User: A tryptophan on a strand of the bacterial ribosomal silencing factor RsfS lies in the site covered by this 73-residue minibinder.

The target is: MNSQELALKTANLILQKKGLNILVMDLRELTTVTDFFVIASASSDTQVKAIADFVKEETKKIDERPWHNEGYSNLSWVLLDFVNVVVHIFLDDTRKFYNLEGLWADAEVTEVKD

The starting binder is: RNLFPQEGNANPPEALAYALHITVDRAEKSDDKADRKKVARHVIKFLRDYIEEKGSTEDYQKVLAYAEELLAQ

Predicted complex (target, then binder):
Amino acid sequence: MNSQELALKTANLILQKKGLNILVMDLRELTTVTDFFVIASASSDTQVKAIADFVKEETKKIDERPWHNEGYSNLSWVLLDFVNVVVHIFLDDTRKFYNLEGLWADAEVTEVKD
Amino acid sequence: RNLFPQEGNANPPEALAYALHITVDRAEKSDDKADRKKVARHVIKFLRDYIEEKGSTEDYQKVLAYAEELLAQ
């Protein structure tokens, strides 16, 4: 699966688990470091875990596994690093506080919603 | 450079440091020197603004130093 397909797949999985404010940030014209950020909010730490676990389980079925993950002990920010796609699942207040979108503010952004 | 020997356990400051570290590390390993400097400038700007407003950690200082070294090359 190419990086754009994986980014959209993970964003749609997040949507299926009721993730909010889901953004796909296209970094391909800006850097070679990674291709996409996928950024979403959740309303509770339980939902952060549920979304992250669902993404990991469903992508495992298509032989896509994170090279690295972080944040499972706190569940205010879980990061799933698929190398060419990095998925970030936040509690909304944590997302606003860290403003990770600001690192690549010039990226082309697609909002994923119903 | 591996700042995160423990998988899955980062708190939010550590998750930010990880995200910025992998960004700088992958840029350092790129053959594209212009991209390396562009990435370093983005990380330096973001991290300096963040530290000034919200405070620093040892990990942020390490990532900042790494990005500054990359920019200087």
């Amino acid at each position: 699966m190419n990086s754009q397909e994986l980014a959209l797949k993970t964003a749609n999985l997040i949507l299926q688990k009721k993730g909010l404010n889901i953004l796909v940030m296209d970094l391909r014209e800006l850097t070679t470091v990674t291709d996409f950020f996928v950024i979403a909010s959740a309303s509770s730490d339980t939902q952060v875990k549920a979304i992250a676990d669902f993404v990991k389980e469903e992508t495992k079925k298509i032989d896509e596994r994170p090279w690295h993950n972080e944040g499972y002990s706190n569940l205010s920010w879980v990061l799933l690093d698929f190398v060419n796609v990095v998925v970030h699942i936040f509690l909304d207040d944590t997302r606003k506080f860290y403003n990770l979108e600001g690192l690549w503010a010039d990226a082309e952004v697609t909002e994923v919603k119903d | 450079r591996n700042l995160f020997p423990q998988e899955g356990n980062a708190n939010p400051p550590e998750a930010l440091a990880y995200a910025l570290h992998i960004t700088v590390d992958r840029a350092e390993k790129s053959d594209d020197k212009a991209d390396r400097k562009k990435v370093a400038r983005h990380v330096i700007k973001f991290l300096r603004d963040y530290i000034e407003e919200k405070g620093s950690t040892e990990d942020y200082q390490k990532v900042l130093a790494y990005a500054e070294e990359l920019l200087a090359q």

How do they fit together?

Model: That tryptophan, target W77, meets P12, A15 and L16 on the binder's first helix. The preceding binder loop hydrogen-bonds through its backbone to target residues N69 to S73, while the second helix reaches from target L30 to F97. All structures and outcomes here are computed rather than measured, with each change judged by how a prediction model scores the interface.

User: With the start as the baseline, what does Y18→M in the first helix do?

Model: Predicted binding stays about the same. Tyrosine rests against target H68 and L79 and hydrogen-bonds to D81, whereas methionine touches target E70. Elsewhere, binder R26 gains a hydrogen bond to the backbone of target V33, and binder H42 reaches target L103, which may compensate. The baseline keeps Y18.

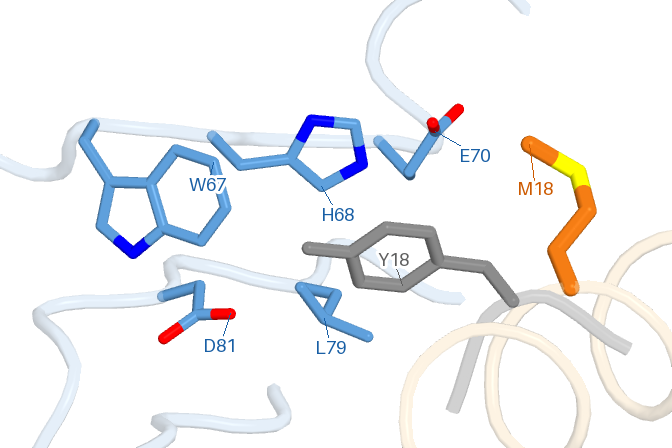
Y18→M is shown with the old side chain gray, the new one orange, and target residues including H68, E70, L79 and D81 blue. In every panel, a dashed line is a polar contact in that particular model; only those that persist from model to model count as bonds in the text.

User: And H42→V, in the second helix?

Model: The predicted effect is neutral, so H42 stays. Valine keeps histidine's contact with target W104 and adds L103, but binder G8 and K54 lose hydrogen bonds to the target backbone, possibly offsetting the extra nonpolar contact.

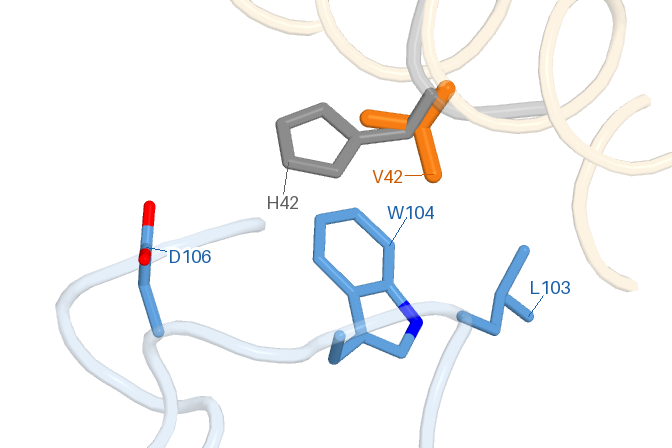
H42→V is shown beside target L103, W104 and D106.

User: What about R26→W, in the first helix?

Model: It is predicted to weaken binding and is dropped. Arginine forms a salt bridge with target D81, lies against V33 and V83, and hydrogen-bonds to the V83 backbone. The variant cannot be placed reliably, but tryptophan lacks the charge for that bridge, a plausible cause.

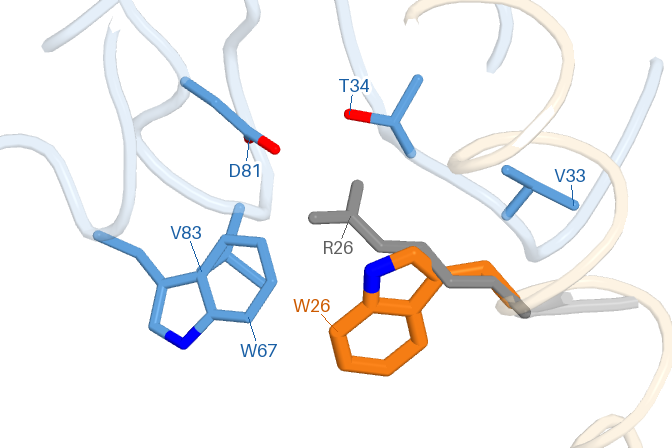
R26→W is overlaid on the earlier pose near target V33, D81 and V83.

User: How does V39→F in the second helix fare?

Model: It gives a poorer predicted binder, so V39 remains. Valine sits against target V33. A phenyl ring may be too bulky there, though the modelled arrangement is too uncertain to show it.

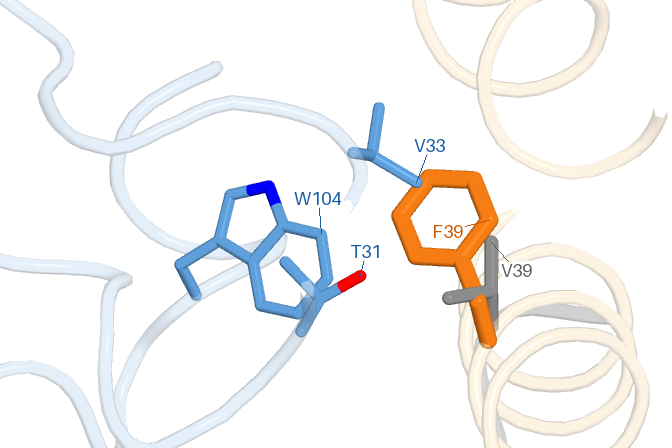
V39→F is shown with target T31, V33 and W104.

User: What happens with L20→Y + R26→N + K54→L, across both helices?

Model: The combination is inferior by the score and is set aside. It replaces the leucine touching target L103, the arginine paired with target D81, and the lysine hydrogen-bonded to the backbone of target F97. No dependable structure emerges, and the blame cannot be assigned to any one change.

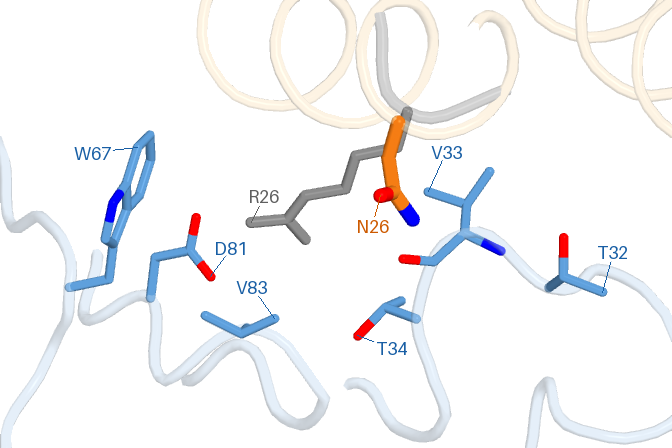
R26→N is overlaid on the earlier pose near target V33, D81 and V83.

User: And R26→P alone?

Model: The predicted effect is negative, and R26 stays. The new contacts are unclear. Proline can distort a helix, but every replacement at this position also removes the charge facing target D81, which suggests a shared cause.

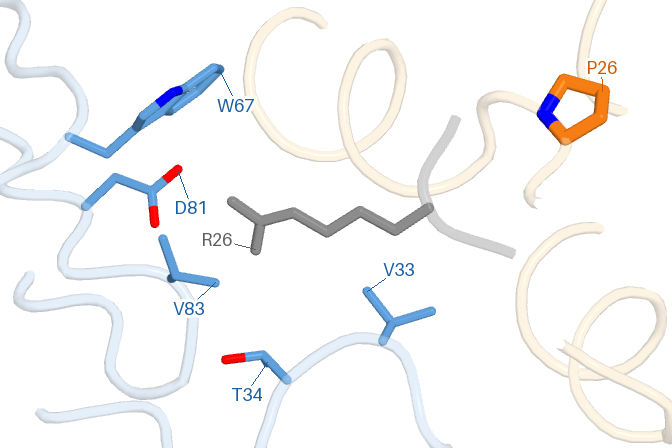
R26→P is overlaid on the earlier pose beside target V33, D81 and V83.

User: What does Y18→I do?

Model: It is level with the baseline by the score and is not kept. Like methionine, isoleucine trades tyrosine's contacts for one with target E70. Other contacts shift both ways: binder P13 reaches target Y98, for example, while binder G8 loses some backbone hydrogen bonds. Tyrosine's hydroxyl appears dispensable.

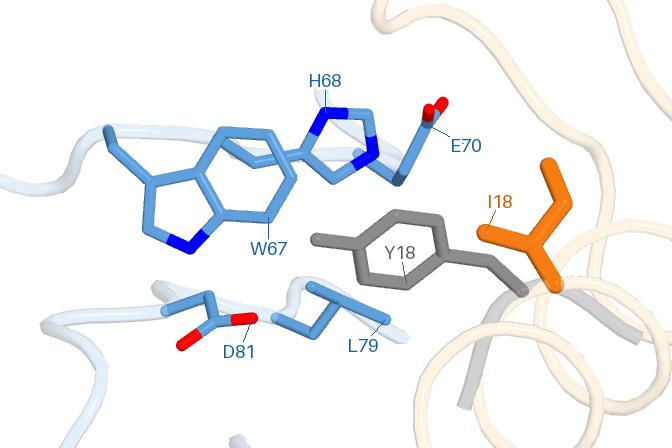
Y18→I is shown among target H68, E70, L79 and D81.

User: How about A10→G, in the binder's loop?

Model: Predicted binding is essentially unchanged, and A10 stays. Alanine touches target E70 and hydrogen-bonds to it through the backbone. Glycine holds no lasting contact, and neighbouring loop contacts also slip, so the contacts do not explain the tolerance.

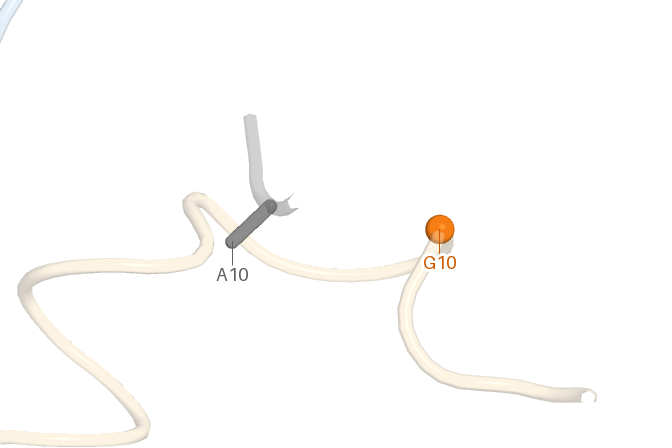
A10→G is shown with the old binder laid onto the new pose.

User: What comes of I22→V + K38→L + F46→A, spanning both helices?

Model: Together they are predicted to diminish binding, so none is kept. In the baseline, I22 grazes target V33 and D81, K38 hydrogen-bonds to the backbone of target L30, and F46 covers target N99, G102 and L103. Losing that ring could leave a gap, but the variant's placement is uncertain and the trial isolates no single change.

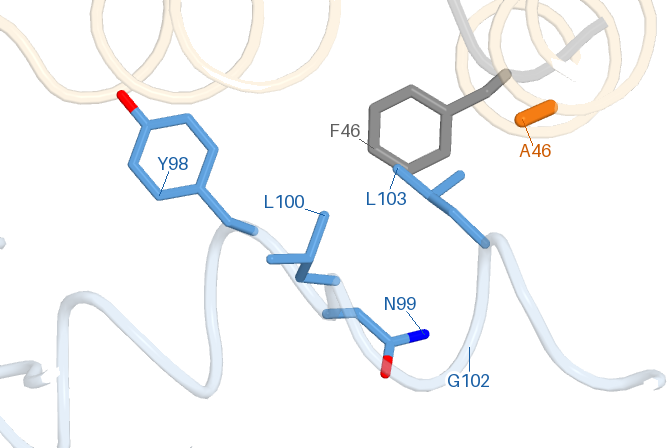
F46→A is shown near target N99, L100, G102 and L103.

User: And Y50→F, in the second helix?

Model: It is predicted to strengthen binding greatly and becomes the baseline. Tyrosine touches target Y98, while phenylalanine lies against both F97 and Y98. Only a hydroxyl is removed, so this aromatic patch seems to prefer a wholly nonpolar ring. Binder H42 also reaches target L103, although binder R26 and K54 lose hydrogen bonds to the target backbone.

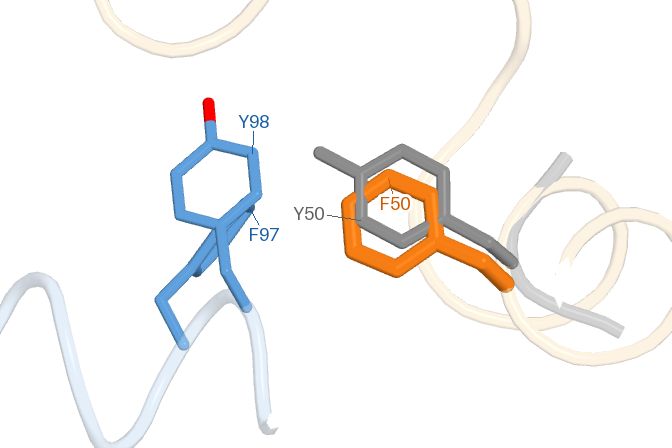
Y50→F is shown beside target F97 and Y98.

User: What does E7→T in the loop do on that baseline?

Model: It makes a better predicted binder and is carried forward. Glutamate leans on target H68. Threonine instead hydrogen-bonds through its backbone to target E70, while binder Q6 takes over the H68 contact. Removing a negative charge near the acidic E70 may help the loop settle.

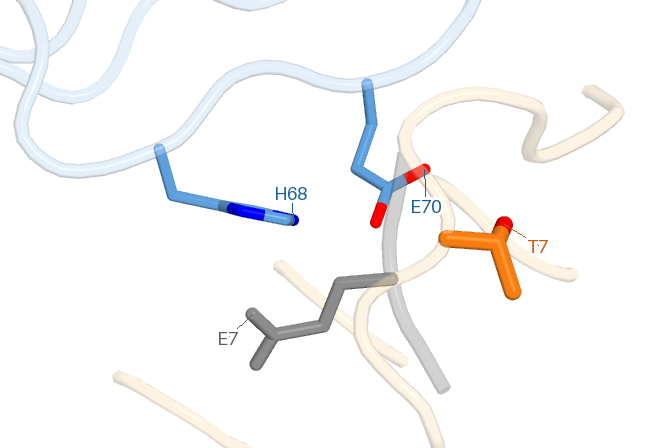
E7→T is shown with target H68 and E70.

User: What about K38→R, in the second helix?

Model: The score barely moves, so K38 remains. Both side chains hydrogen-bond to the backbone of target L30, though only lysine also nestles against that residue. Either long, positive donor seems to serve.

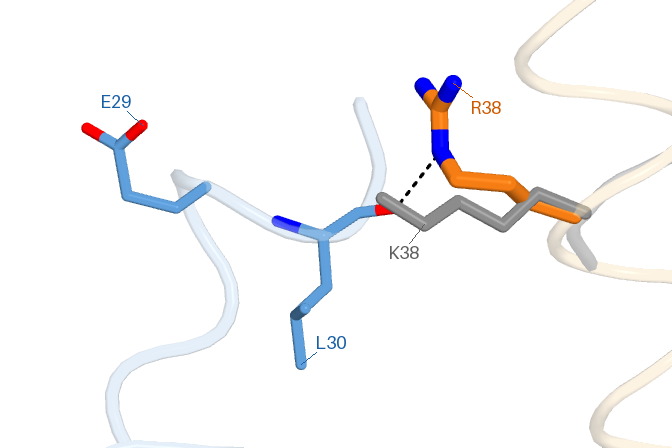
K38→R is shown near target E29 and L30.

User: And V43→F, in the same helix?

Model: The predicted effect is strongly negative, and V43 stays. Valine only brushes target L103, whereas phenylalanine presses against it. Meanwhile the binder's loop loses contacts with target H68 and E70, and binder E14 comes close to the like-charged E70. The larger ring may gain its local contact by shifting the whole binder.

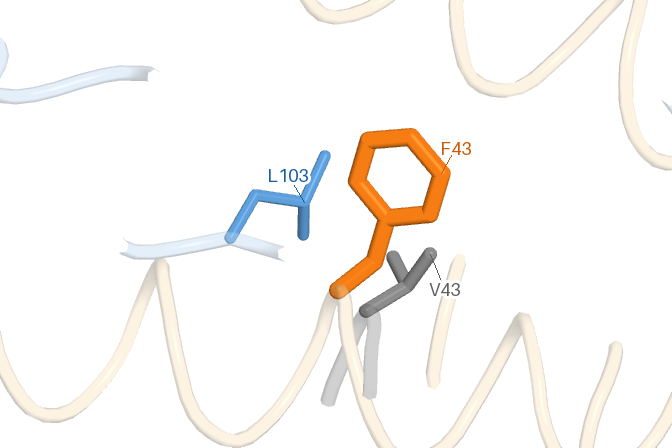
V43→F is shown beside target L103.

User: How does P12→D + D35→A + K38→E fare, across both helices?

Model: It is far inferior by the score and is discarded. Proline rests on target T94 and Y98, but aspartate merely skims target N74. Alanine gives up binder D35's hydrogen bonds to target T31 and T32, and glutamate loses lysine's bond to target L30. Loop contacts slip too, and any of these losses could contribute.

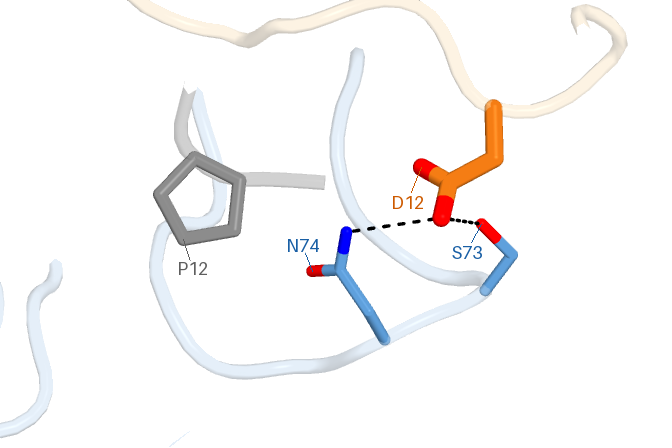
P12→D is shown near target S73 and N74, with the old binder laid onto the new pose.

User: What if F50→Y restores the tyrosine?

Model: That is predicted to weaken binding sharply, so F50 stays. The ring keeps target Y98 but loses F97, supporting the inference that a hydroxyl suits this patch poorly.

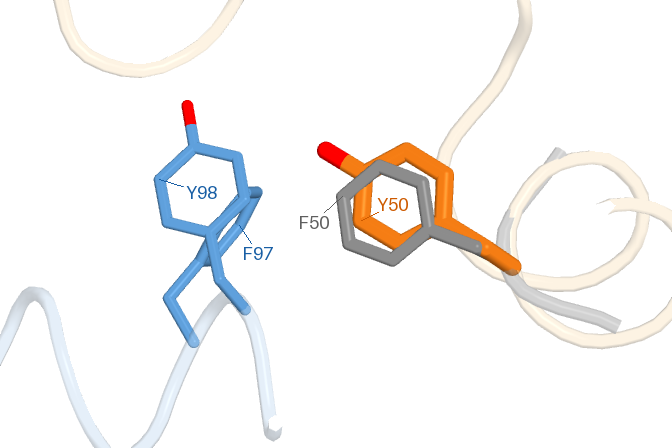
F50→Y is shown with target F97 and Y98.

User: And P5→K, in the loop?

Model: It makes no appreciable predicted difference and is not adopted. Proline scarcely reaches target E70, and lysine finds no steady partner, as might be expected at the edge of an interface.

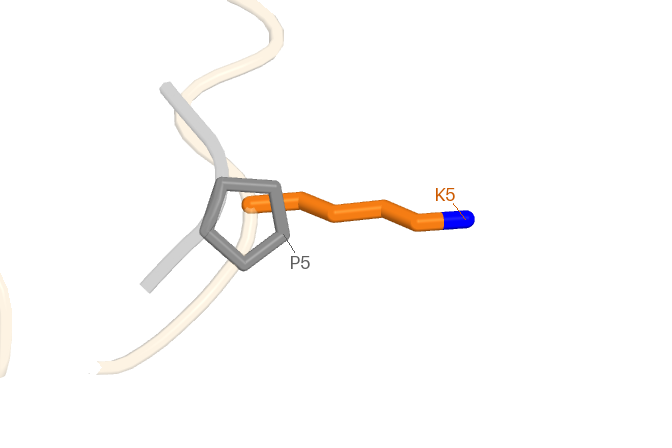
P5→K is shown in close-up.

User: What does Y18→Q do?

Model: It yields a much poorer predicted binder and is dropped. In this baseline, tyrosine touches target H68, E70 and L79 and hydrogen-bonds to D81. Glutamine keeps E70 and hydrogen-bonds to H68. Methionine and isoleucine also give up L79 and D81 without penalty, so polarity may be the problem, although those trials use an earlier baseline.

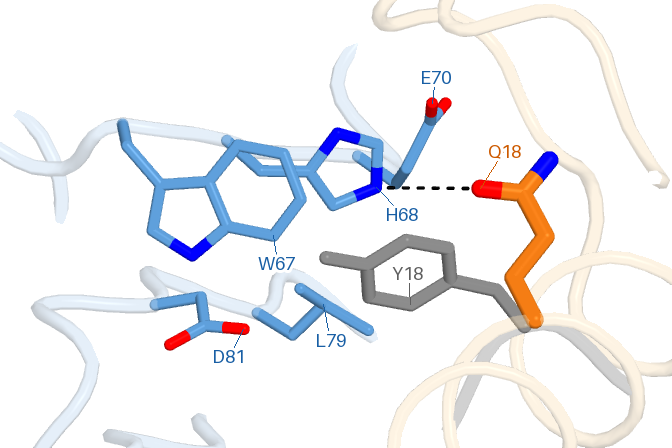
Y18→Q is shown among target H68, E70, L79 and D81.

User: How about D35→L, in the second helix?

Model: It is predicted to diminish binding greatly, so D35 remains. Aspartate hydrogen-bonds to target T31 and T32, including the T32 backbone. Leucine still touches T31, but its side chain cannot form those bonds, the likely reason for the drop. Binder I22, V39 and H42 lose contacts as well.

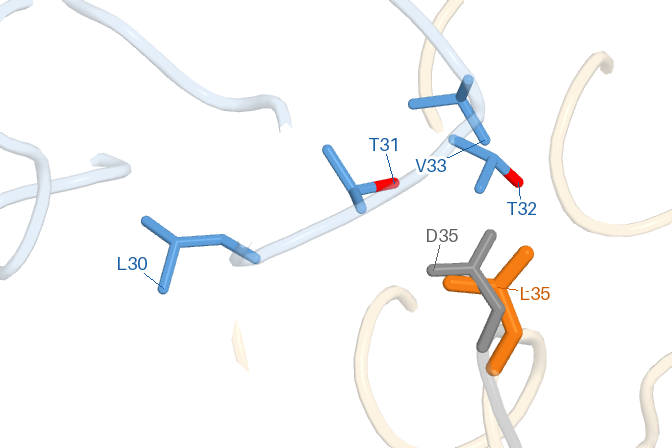
D35→L is shown near target L30, T31, T32 and V33.

User: And Y18→I + T23→L + H42→Y, across both helices?

Model: This set is predicted to boost binding and becomes the baseline. Isoleucine retains only target E70. Where threonine grazes target V33 and W104, leucine settles against target F37 and W104. Binder Y42 keeps histidine's contact with target W104 and its hydrogen bond to D106, and lies against D106 instead of L103. Fuller packing around W104 may explain the gain, but no change can be credited alone.

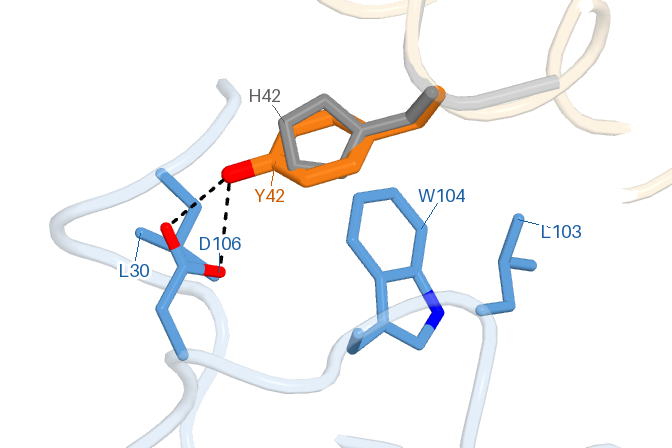
H42→Y is shown with target L30, L103, W104 and D106.

User: Which design is best overall?

Model: The one carrying E7→T + Y18→I + T23→L + H42→Y + Y50→F is far superior to the start by the score, and its interface is predicted with confidence.

Its sequence is: RNLFPQTGNANPPEALAIALHILVDRAEKSDDKADRKKVARYVIKFLRDFIEEKGSTEDYQKVLAYAEELLAQ

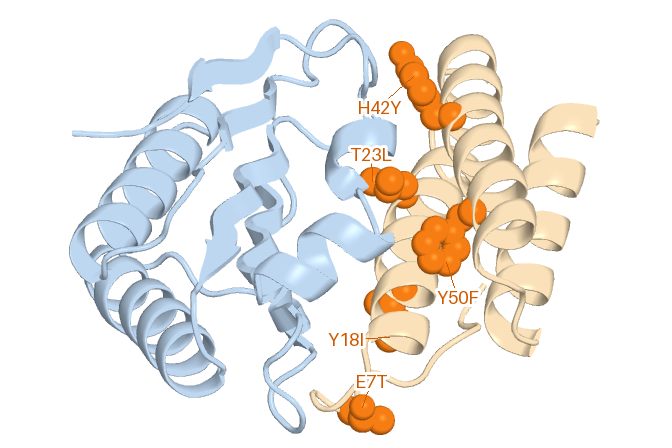
The final complex shows the target pale blue, the binder pale orange, and side chains that differ from the start as orange spheres.

User: So what does this target want from a binder?

Model: The predictions favor nonpolar packing supported by well-placed charges. The clearest preferences are for binder F50 against target F97 and Y98, binder D35 hydrogen-bonded to target T31 and T32, and binder R26 paired with target D81. Threonine is preferred to glutamate at binder position 7, near target E70.

Binder L23 and Y42, beside target W104, are favored as a set with I18. Binder A15 and L16 cover target W77, and binder L20 and F46 meet target L103, though none is tested alone. Binder position 18 accepts tyrosine, methionine or isoleucine, and position 38 accepts lysine or arginine.

On the binder, the predictions argue against a hydroxyl on the ring at 50, glutamine at 18, losing the charged side chains at 26 or 35, and phenylalanine in place of the small valines at 39 and 43.